Mutating a nanobody against a DUF3194 domain-containing protein

The target is a DUF3194 domain-containing protein from Methanobacteriales: MKNKLKNLTQEDLNQISDFISSSAQNFISQKVSQKEINDLDIKVELSYDEKLEVDITIDLSLDDLSSASPDIVDEAIEHSFEVLEPFLDLNFRT

The starting nanobody, numbered sequentially along its chain, is: QVQLVESGGGLVQAGGSLRLSCAASGSIDGAIMLGWYRQAPGKQRELVAAIISGGRTFYADSVKGRFTLSRDNAKNTVYLQMNSLKPEDTAVYYCNVLMKRPYWGQGTQVTVSS

Predicted starting complex, target first:
Amino acid sequence: MKNKLKNLTQEDLNQISDFISSSAQNFISQKVSQKEINDLDIKVELSYDEKLEVDITIDLSLDDLSSASPDIVDEAIEHSFEVLEPFLDLNFRT
Amino acid sequence: QVQLVESGGGLVQAGGSLRLSCAASGSIDGAIMLGWYRQAPGKQRELVAAIISGGRTFYADSVKGRFTLSRDNAKNTVYLQMNSLKPEDTAVYYCNVLMKRPYWGQGTQVTVSS
């Protein structure tokens, strides 16, 4: 993160976590139908000490007949970081 | 390029209702987030309600159960139904669409009298 963040409250961290997980879920849902998904688990770990640290873990299990790209999890994580930047700029800068 | 025009603000007594509208010109396909912020005098702007990618909605805790965000894709319009209004809801309400950058309307005043 290049910008200066305001002092984040626990409520702010919850909003950031929720935004990230929803963005990743949406990215996957636009590329993979619900019928193809056996299991999807998205974990977002935030730590805030002098700066915000973000760790995104996605565990996706697809139906055997799915033709979805094997790269979709990595792409969803990348997408989530891309949309996070303007979200933070809009809502959490000093 | 996106232009946003808000309407529906005004003066209302506590307990009353208002419906805010935000008409977008230009494509908002691919928006990261769209919704409403508000700013009361002397306070920082705060997120009130938003729809994010995939249709999930957020509401500030102070408005949950009272405000409802909705979208009409055919009219390219976002609505905020505000019920059970309180004096604390008095603010300028801004429509926002977040693409690669934020686009803002000019704001509409909502004043809730005791």

Every structure and effect described here comes from computational prediction of the binding interface, not from measurement.

1. In the R56Y mutant, predicted recognition of the target is better. In the binder's CDR2, Arg56 packs against the target's Asp18, forms a salt bridge with it and hydrogen-bonds to Ser22. Tyrosine retains only the Asp18 contact, through packing and a hydrogen bond, so a positive charge appears unnecessary here. This mutant becomes the baseline.

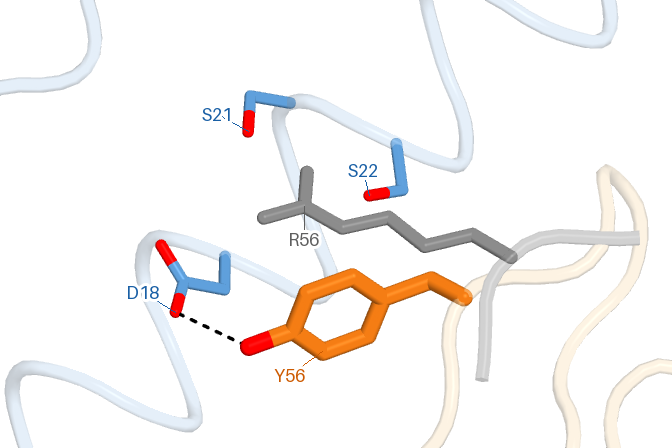
R56Y beside target Asp18, Ser21 and Ser22, with the old side chain gray, the new one orange and target residues blue. Dashes in these pictures mark polar contacts in a single prediction; a bond that most other predictions lack is treated as absent in the text.

2. The bottom line on F58Y with L98I is much poorer predicted binding. In the baseline, CDR2's Phe58 rests on the target's Gln15 and Phe19, and CDR3's Leu98 on Pro86, Phe87 and Leu90. The mutant has no reliable pose. An added hydroxyl or a shifted branch might disturb these largely hydrophobic contacts, but either could be responsible.

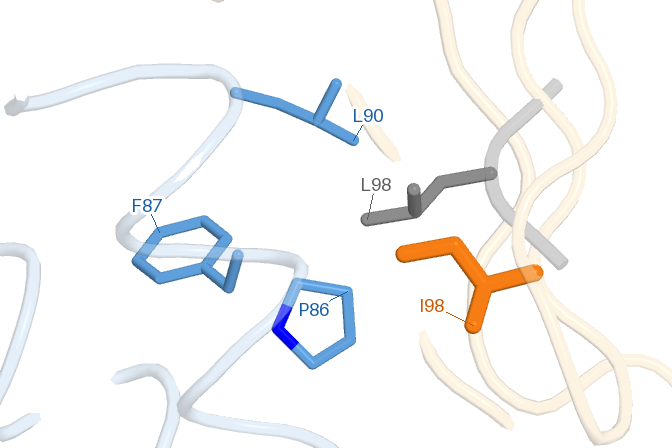
L98I near target Pro86, Phe87 and Leu90.

3. S53Y with G54P weakens predicted binding to the target. In CDR2, Ser53 hydrogen-bonds to the target's Asn26, which Gly54 only grazes. The mutant cannot be placed with confidence; tyrosine's bulk or proline's rigid backbone may not suit this loop.

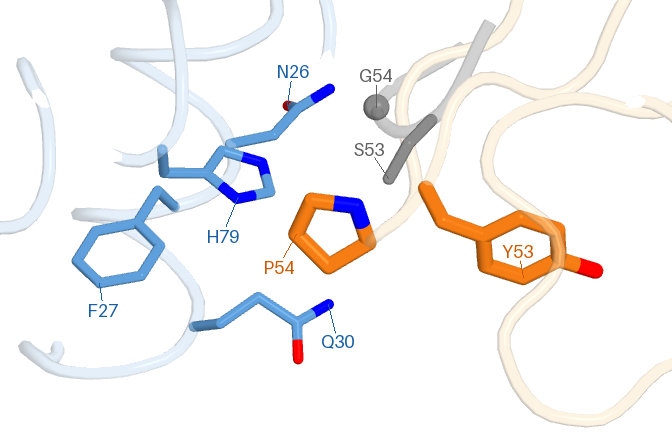
S53Y and G54P near target Asn26, Phe27, Gln30 and His79.

4. With I32P and L98F, predicted recognition is far poorer. CDR1's Ile32 covers the target's Phe19, Val83 and Pro86, next to the patch under the binder's Leu98. Again no dependable pose emerges. Proline could distort CDR1, or phenylalanine could fit its patch badly.

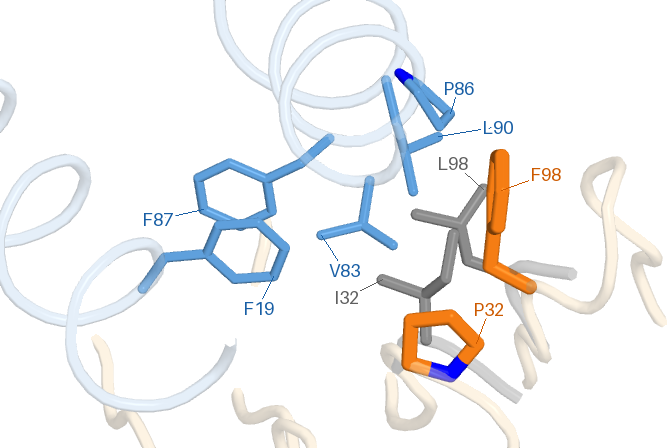
L98F and I32P laid onto the earlier pose, with target Phe19, Val83, Pro86, Phe87 and Leu90.

5. For I32E with I52L, the verdict is improved predicted binding. Glu32 gives up the target's Pro86 but still lies against Phe19 and Val83, and adds hydrogen bonds to Ser23 and His79. Its carbon stem and polar tip plausibly suit this mixed surface. In CDR2, Leu52 keeps isoleucine's contacts with the target's Phe19 and Ser22 and adds Asp18. The pose shifts: the binder's Ser53 bonds to the Ser22 backbone and Leu98 reaches Phe19, while framework Tyr37 leaves Leu90. Both mutations enter the baseline, their contributions unresolved.

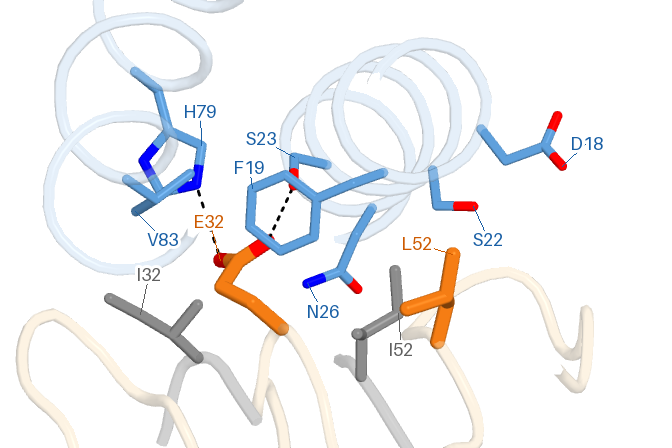
I32E and I52L among target Asp18, Phe19, Ser22, Ser23, Asn26, His79 and Val83.

6. K100E greatly weakens predicted binding. CDR3's Lys100 only brushes the target's Glu82 and Pro86; glutamate makes no lasting contact, and the binder's Tyr56 loses its packing on Asp18. Repulsion from Glu82 is a likely cause, since charges act even without close contact.

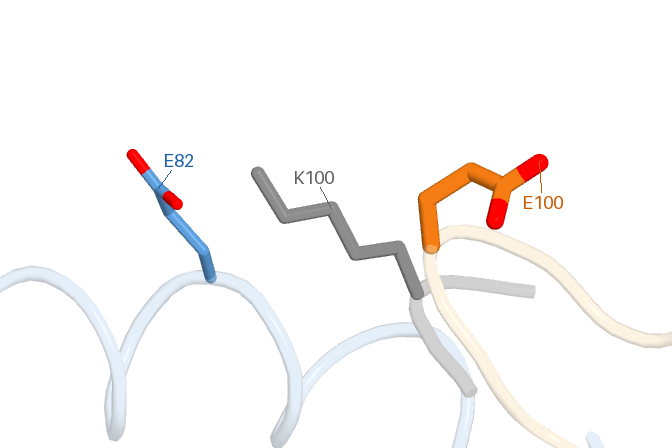
K100E near target Glu82.

7. In the G54S and N96F mutant, predicted recognition is poorer. Ser54 gains a backbone hydrogen bond to the target's Ser22, which glycine hardly reaches. In CDR3, Phe96 turns asparagine's faint contact with the target's Leu90 into packing. The binder's Tyr37 also engages Leu90, but Pro102 loses it, and Tyr56 stops packing on Asp18. New contacts can evidently come at the expense of old ones.

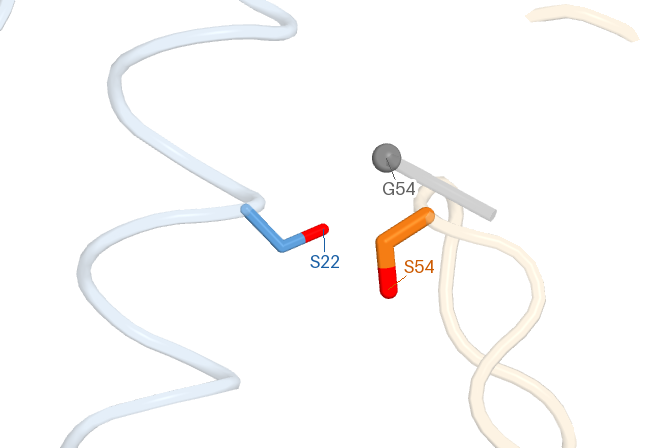
G54S beside target Ser22.

8. The outcome for M33I is much poorer predicted binding. Both Met33 in CDR1 and its replacement pack against the target's Phe87, so the contacts do not explain the drop. Methionine's long, flexible chain may fit where a β-branched one cannot.

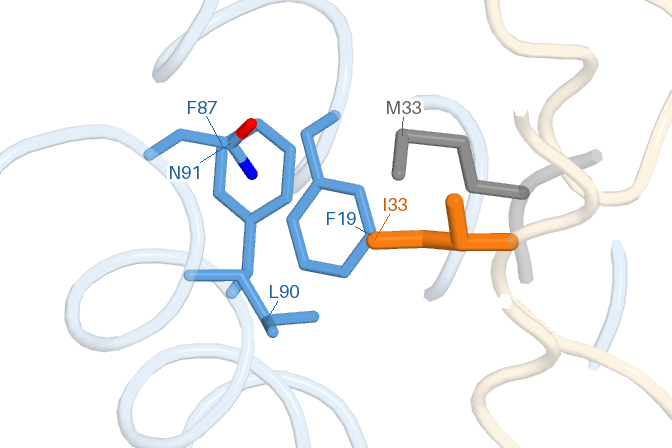
M33I near target Phe19, Phe87, Leu90 and Asn91.

9. E32N with F58L sharply weakens predicted binding. Asn32 keeps the target's Phe19, Val83 and His79 but trades the hydrogen bond to Ser23 for one to Asn26. Leu58, like phenylalanine, touches Gln15. On the target's Leu90, the binder's Tyr37 replaces Leu98. Losing the charge, the ring or both could account for the result.

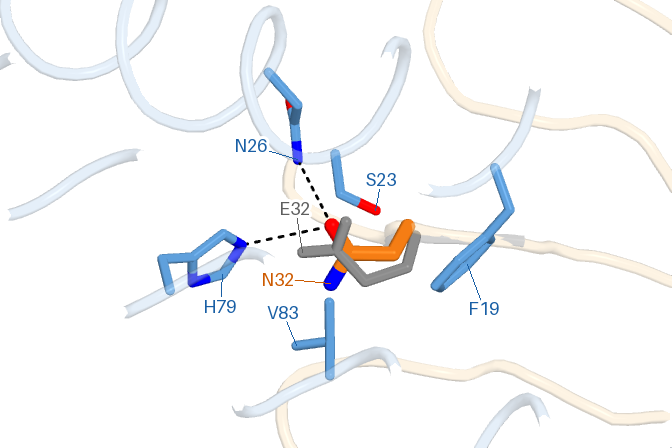
E32N among target Phe19, Ser23, Asn26, His79 and Val83.

10. With E32K and M33A, predicted recognition is far poorer. The nanobody docks differently: Lys32 abandons glutamate's partners for the backbone of the target's Ile42, and Ala33, no longer on Phe87, just skims Ser22. Reversing a charge while removing a hydrophobic side chain seems to undo CDR1's hold.

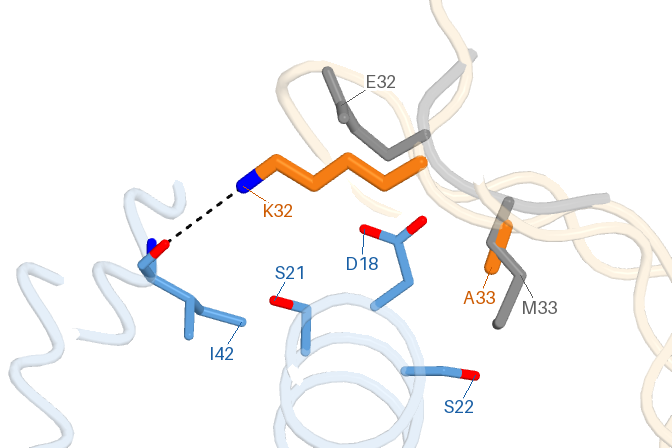
E32K and M33A, with the old binder laid onto the new pose, near target Asp18, Ser21, Ser22 and Ile42.

11. The bottom line on E32D is essentially unaffected predicted binding. Aspartate preserves the packing on the target's Phe19 and Val83 and the hydrogen bonds to Ser23 and His79, suggesting that either acid serves. CDR2 gains bonds to Ser22, while the binder's Tyr56 and Leu98 lose packing on Asp18 and Leu90, respectively. The baseline keeps Glu32.

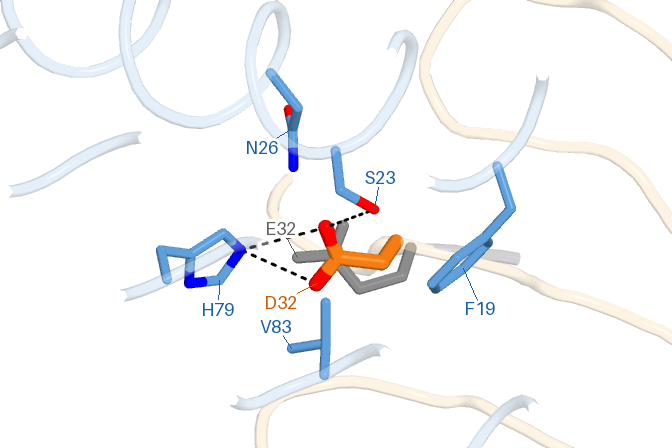
E32D among target Phe19, Ser23, Asn26, His79 and Val83.

12. N96D with L98G severely weakens predicted binding, leaving no trustworthy pose. Glycine removes the side chain spanning the target's Phe19, Pro86, Phe87 and Leu90, while aspartate introduces a charge near the nonpolar Leu90. Either could be costly.

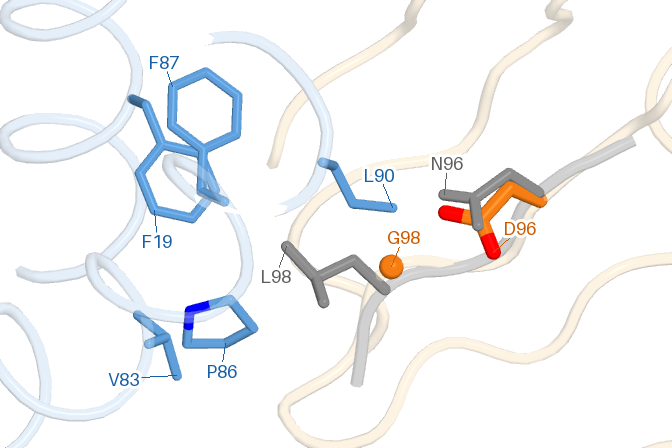
L98G and N96D laid onto the earlier pose, with target Phe19, Val83, Pro86, Phe87 and Leu90.

13. In the F58L and P102G mutant, predicted recognition is far poorer. The baseline's Phe58 leans on the target's Gln15, and CDR3's Pro102 on Leu90. The mutant's placement is uncertain. Both mutations remove packing surface, and glycine may also loosen CDR3.

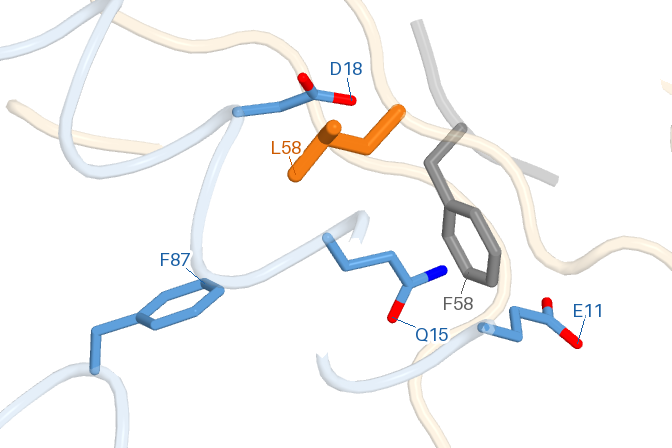
F58L near target Glu11, Gln15, Asp18 and Phe87.

14. For G54S alone, the verdict is greatly improved predicted binding. Where glycine scarcely meets the target's Ser22, serine packs against it and hydrogen-bonds through both backbone and side chain. The binder's Ser53 also gains bonds to Ser22, and Phe58 reaches Phe87. A small hydroxyl side chain seems well matched to this polar spot. Since mutant 7 shares this mutation and parent, N96F is its likely liability. G54S joins the baseline.

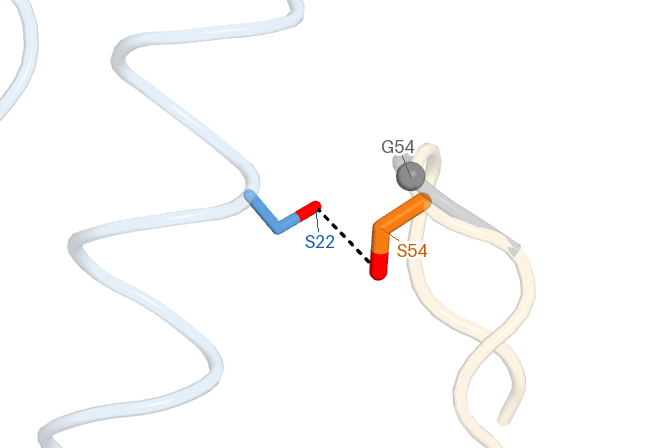
G54S beside target Ser22.

15. F58L alone strongly weakens predicted binding. Leucine keeps the target's Gln15 but loses Phe87, suggesting that the larger aromatic side chain matters. In CDR1, Gly30 also loses its backbone hydrogen bond to the target's Asn26, and Glu32 its packing on Ser23. F58L may therefore explain some of the losses in mutants 9 and 13.

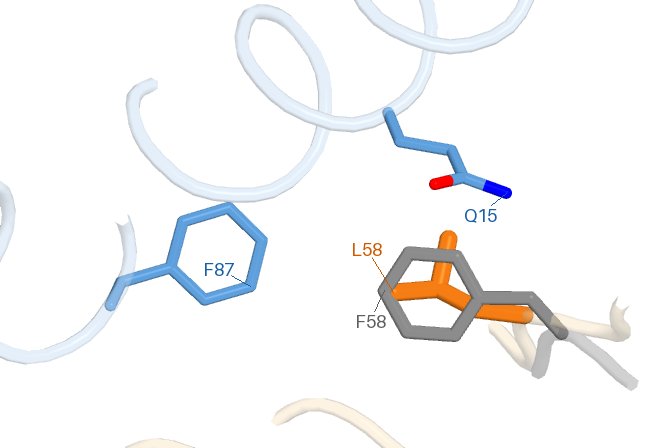
F58L near target Gln15 and Phe87.

16. With G30N and F58L, predicted recognition is poorer. Asn30 holds glycine's backbone bond to the target's Asn26 and adds packing on Gln30. Leu58 misses Phe87 and hardly contacts Gln15, while framework Arg45 bonds to the target's Leu90 backbone. The decline is smaller than with F58L alone, suggesting that G30N partly compensates.

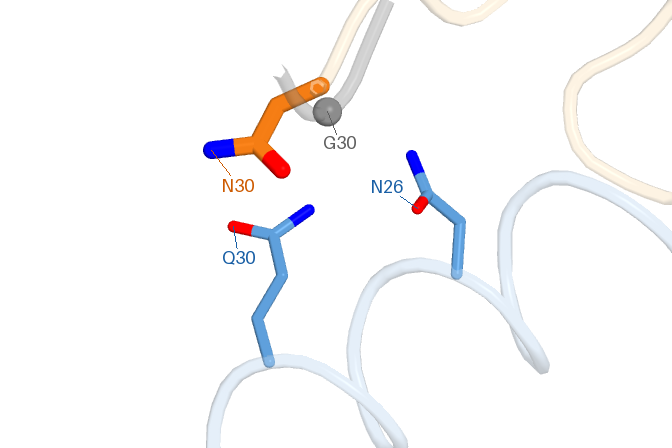
G30N beside target Asn26 and Gln30.

17. The outcome for G30N with Y56I is improved predicted binding. Asn30 again keeps the bond to the target's Asn26 and reaches Gln30, a polar neighbor suited to its amide. Ile56 packs on the target's Asp18 as tyrosine does, and the binder's Phe58 now joins it there. Packing may thus be all that position 56 needs, although Y56I is never tested alone. Both mutations are kept.

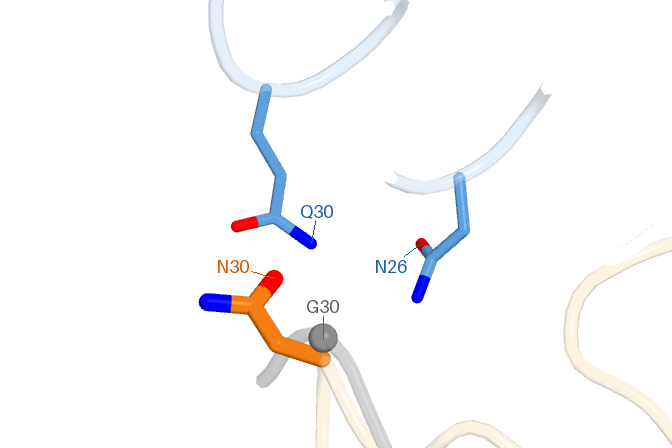
G30N beside target Asn26 and Gln30.

Mutant 17 is the best design overall, with a confidently modelled interface and far better predicted binding than the start. It carries G30N, I32E, I52L, G54S and R56I: QVQLVESGGGLVQAGGSLRLSCAASGSIDNAEMLGWYRQAPGKQRELVAAILSSGITFYADSVKGRFTLSRDNAKNTVYLQMNSLKPEDTAVYYCNVLMKRPYWGQGTQVTVSS

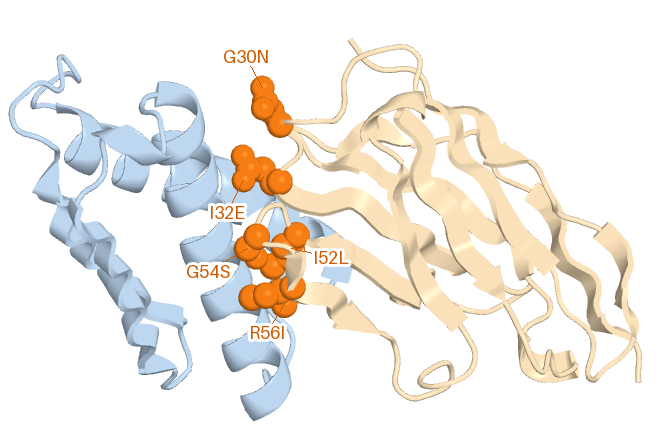
The final complex, with the target pale blue, the binder pale orange and side chains that differ from the start as orange spheres.

The predictions favor a binder that covers the target's hydrophobic helical surface and hydrogen-bonds along its edge. Leu98 spans the target's Phe19, Pro86, Phe87 and Leu90, while Met33 and Phe58 meet Phe87. In the framework, Tyr37 bonds to the target's Asn91, and Trp104 joins CDR3's Pro102 on Leu90. Single mutations support methionine at 33 and phenylalanine at 58; the evidence for Leu98 and Pro102 comes only from paired changes.

At the edge, the favored binder has an acid at 32 for the target's Ser23 and His79, serines at 53 and 54 for Ser22, and probably asparagine at 30 for Asn26 and Gln30. Leucine at 52 and isoleucine at 56 supply packing around the target's Asp18, and Lys100 forms a salt bridge with Glu82 in the final model.

The predictions argue against isoleucine at 33, leucine at 58, glutamate at 100 and, alongside Ser54, phenylalanine at 96. Paired mutations also give reason for caution about replacing Leu98, putting lysine at 32, or introducing proline at 32 or 54.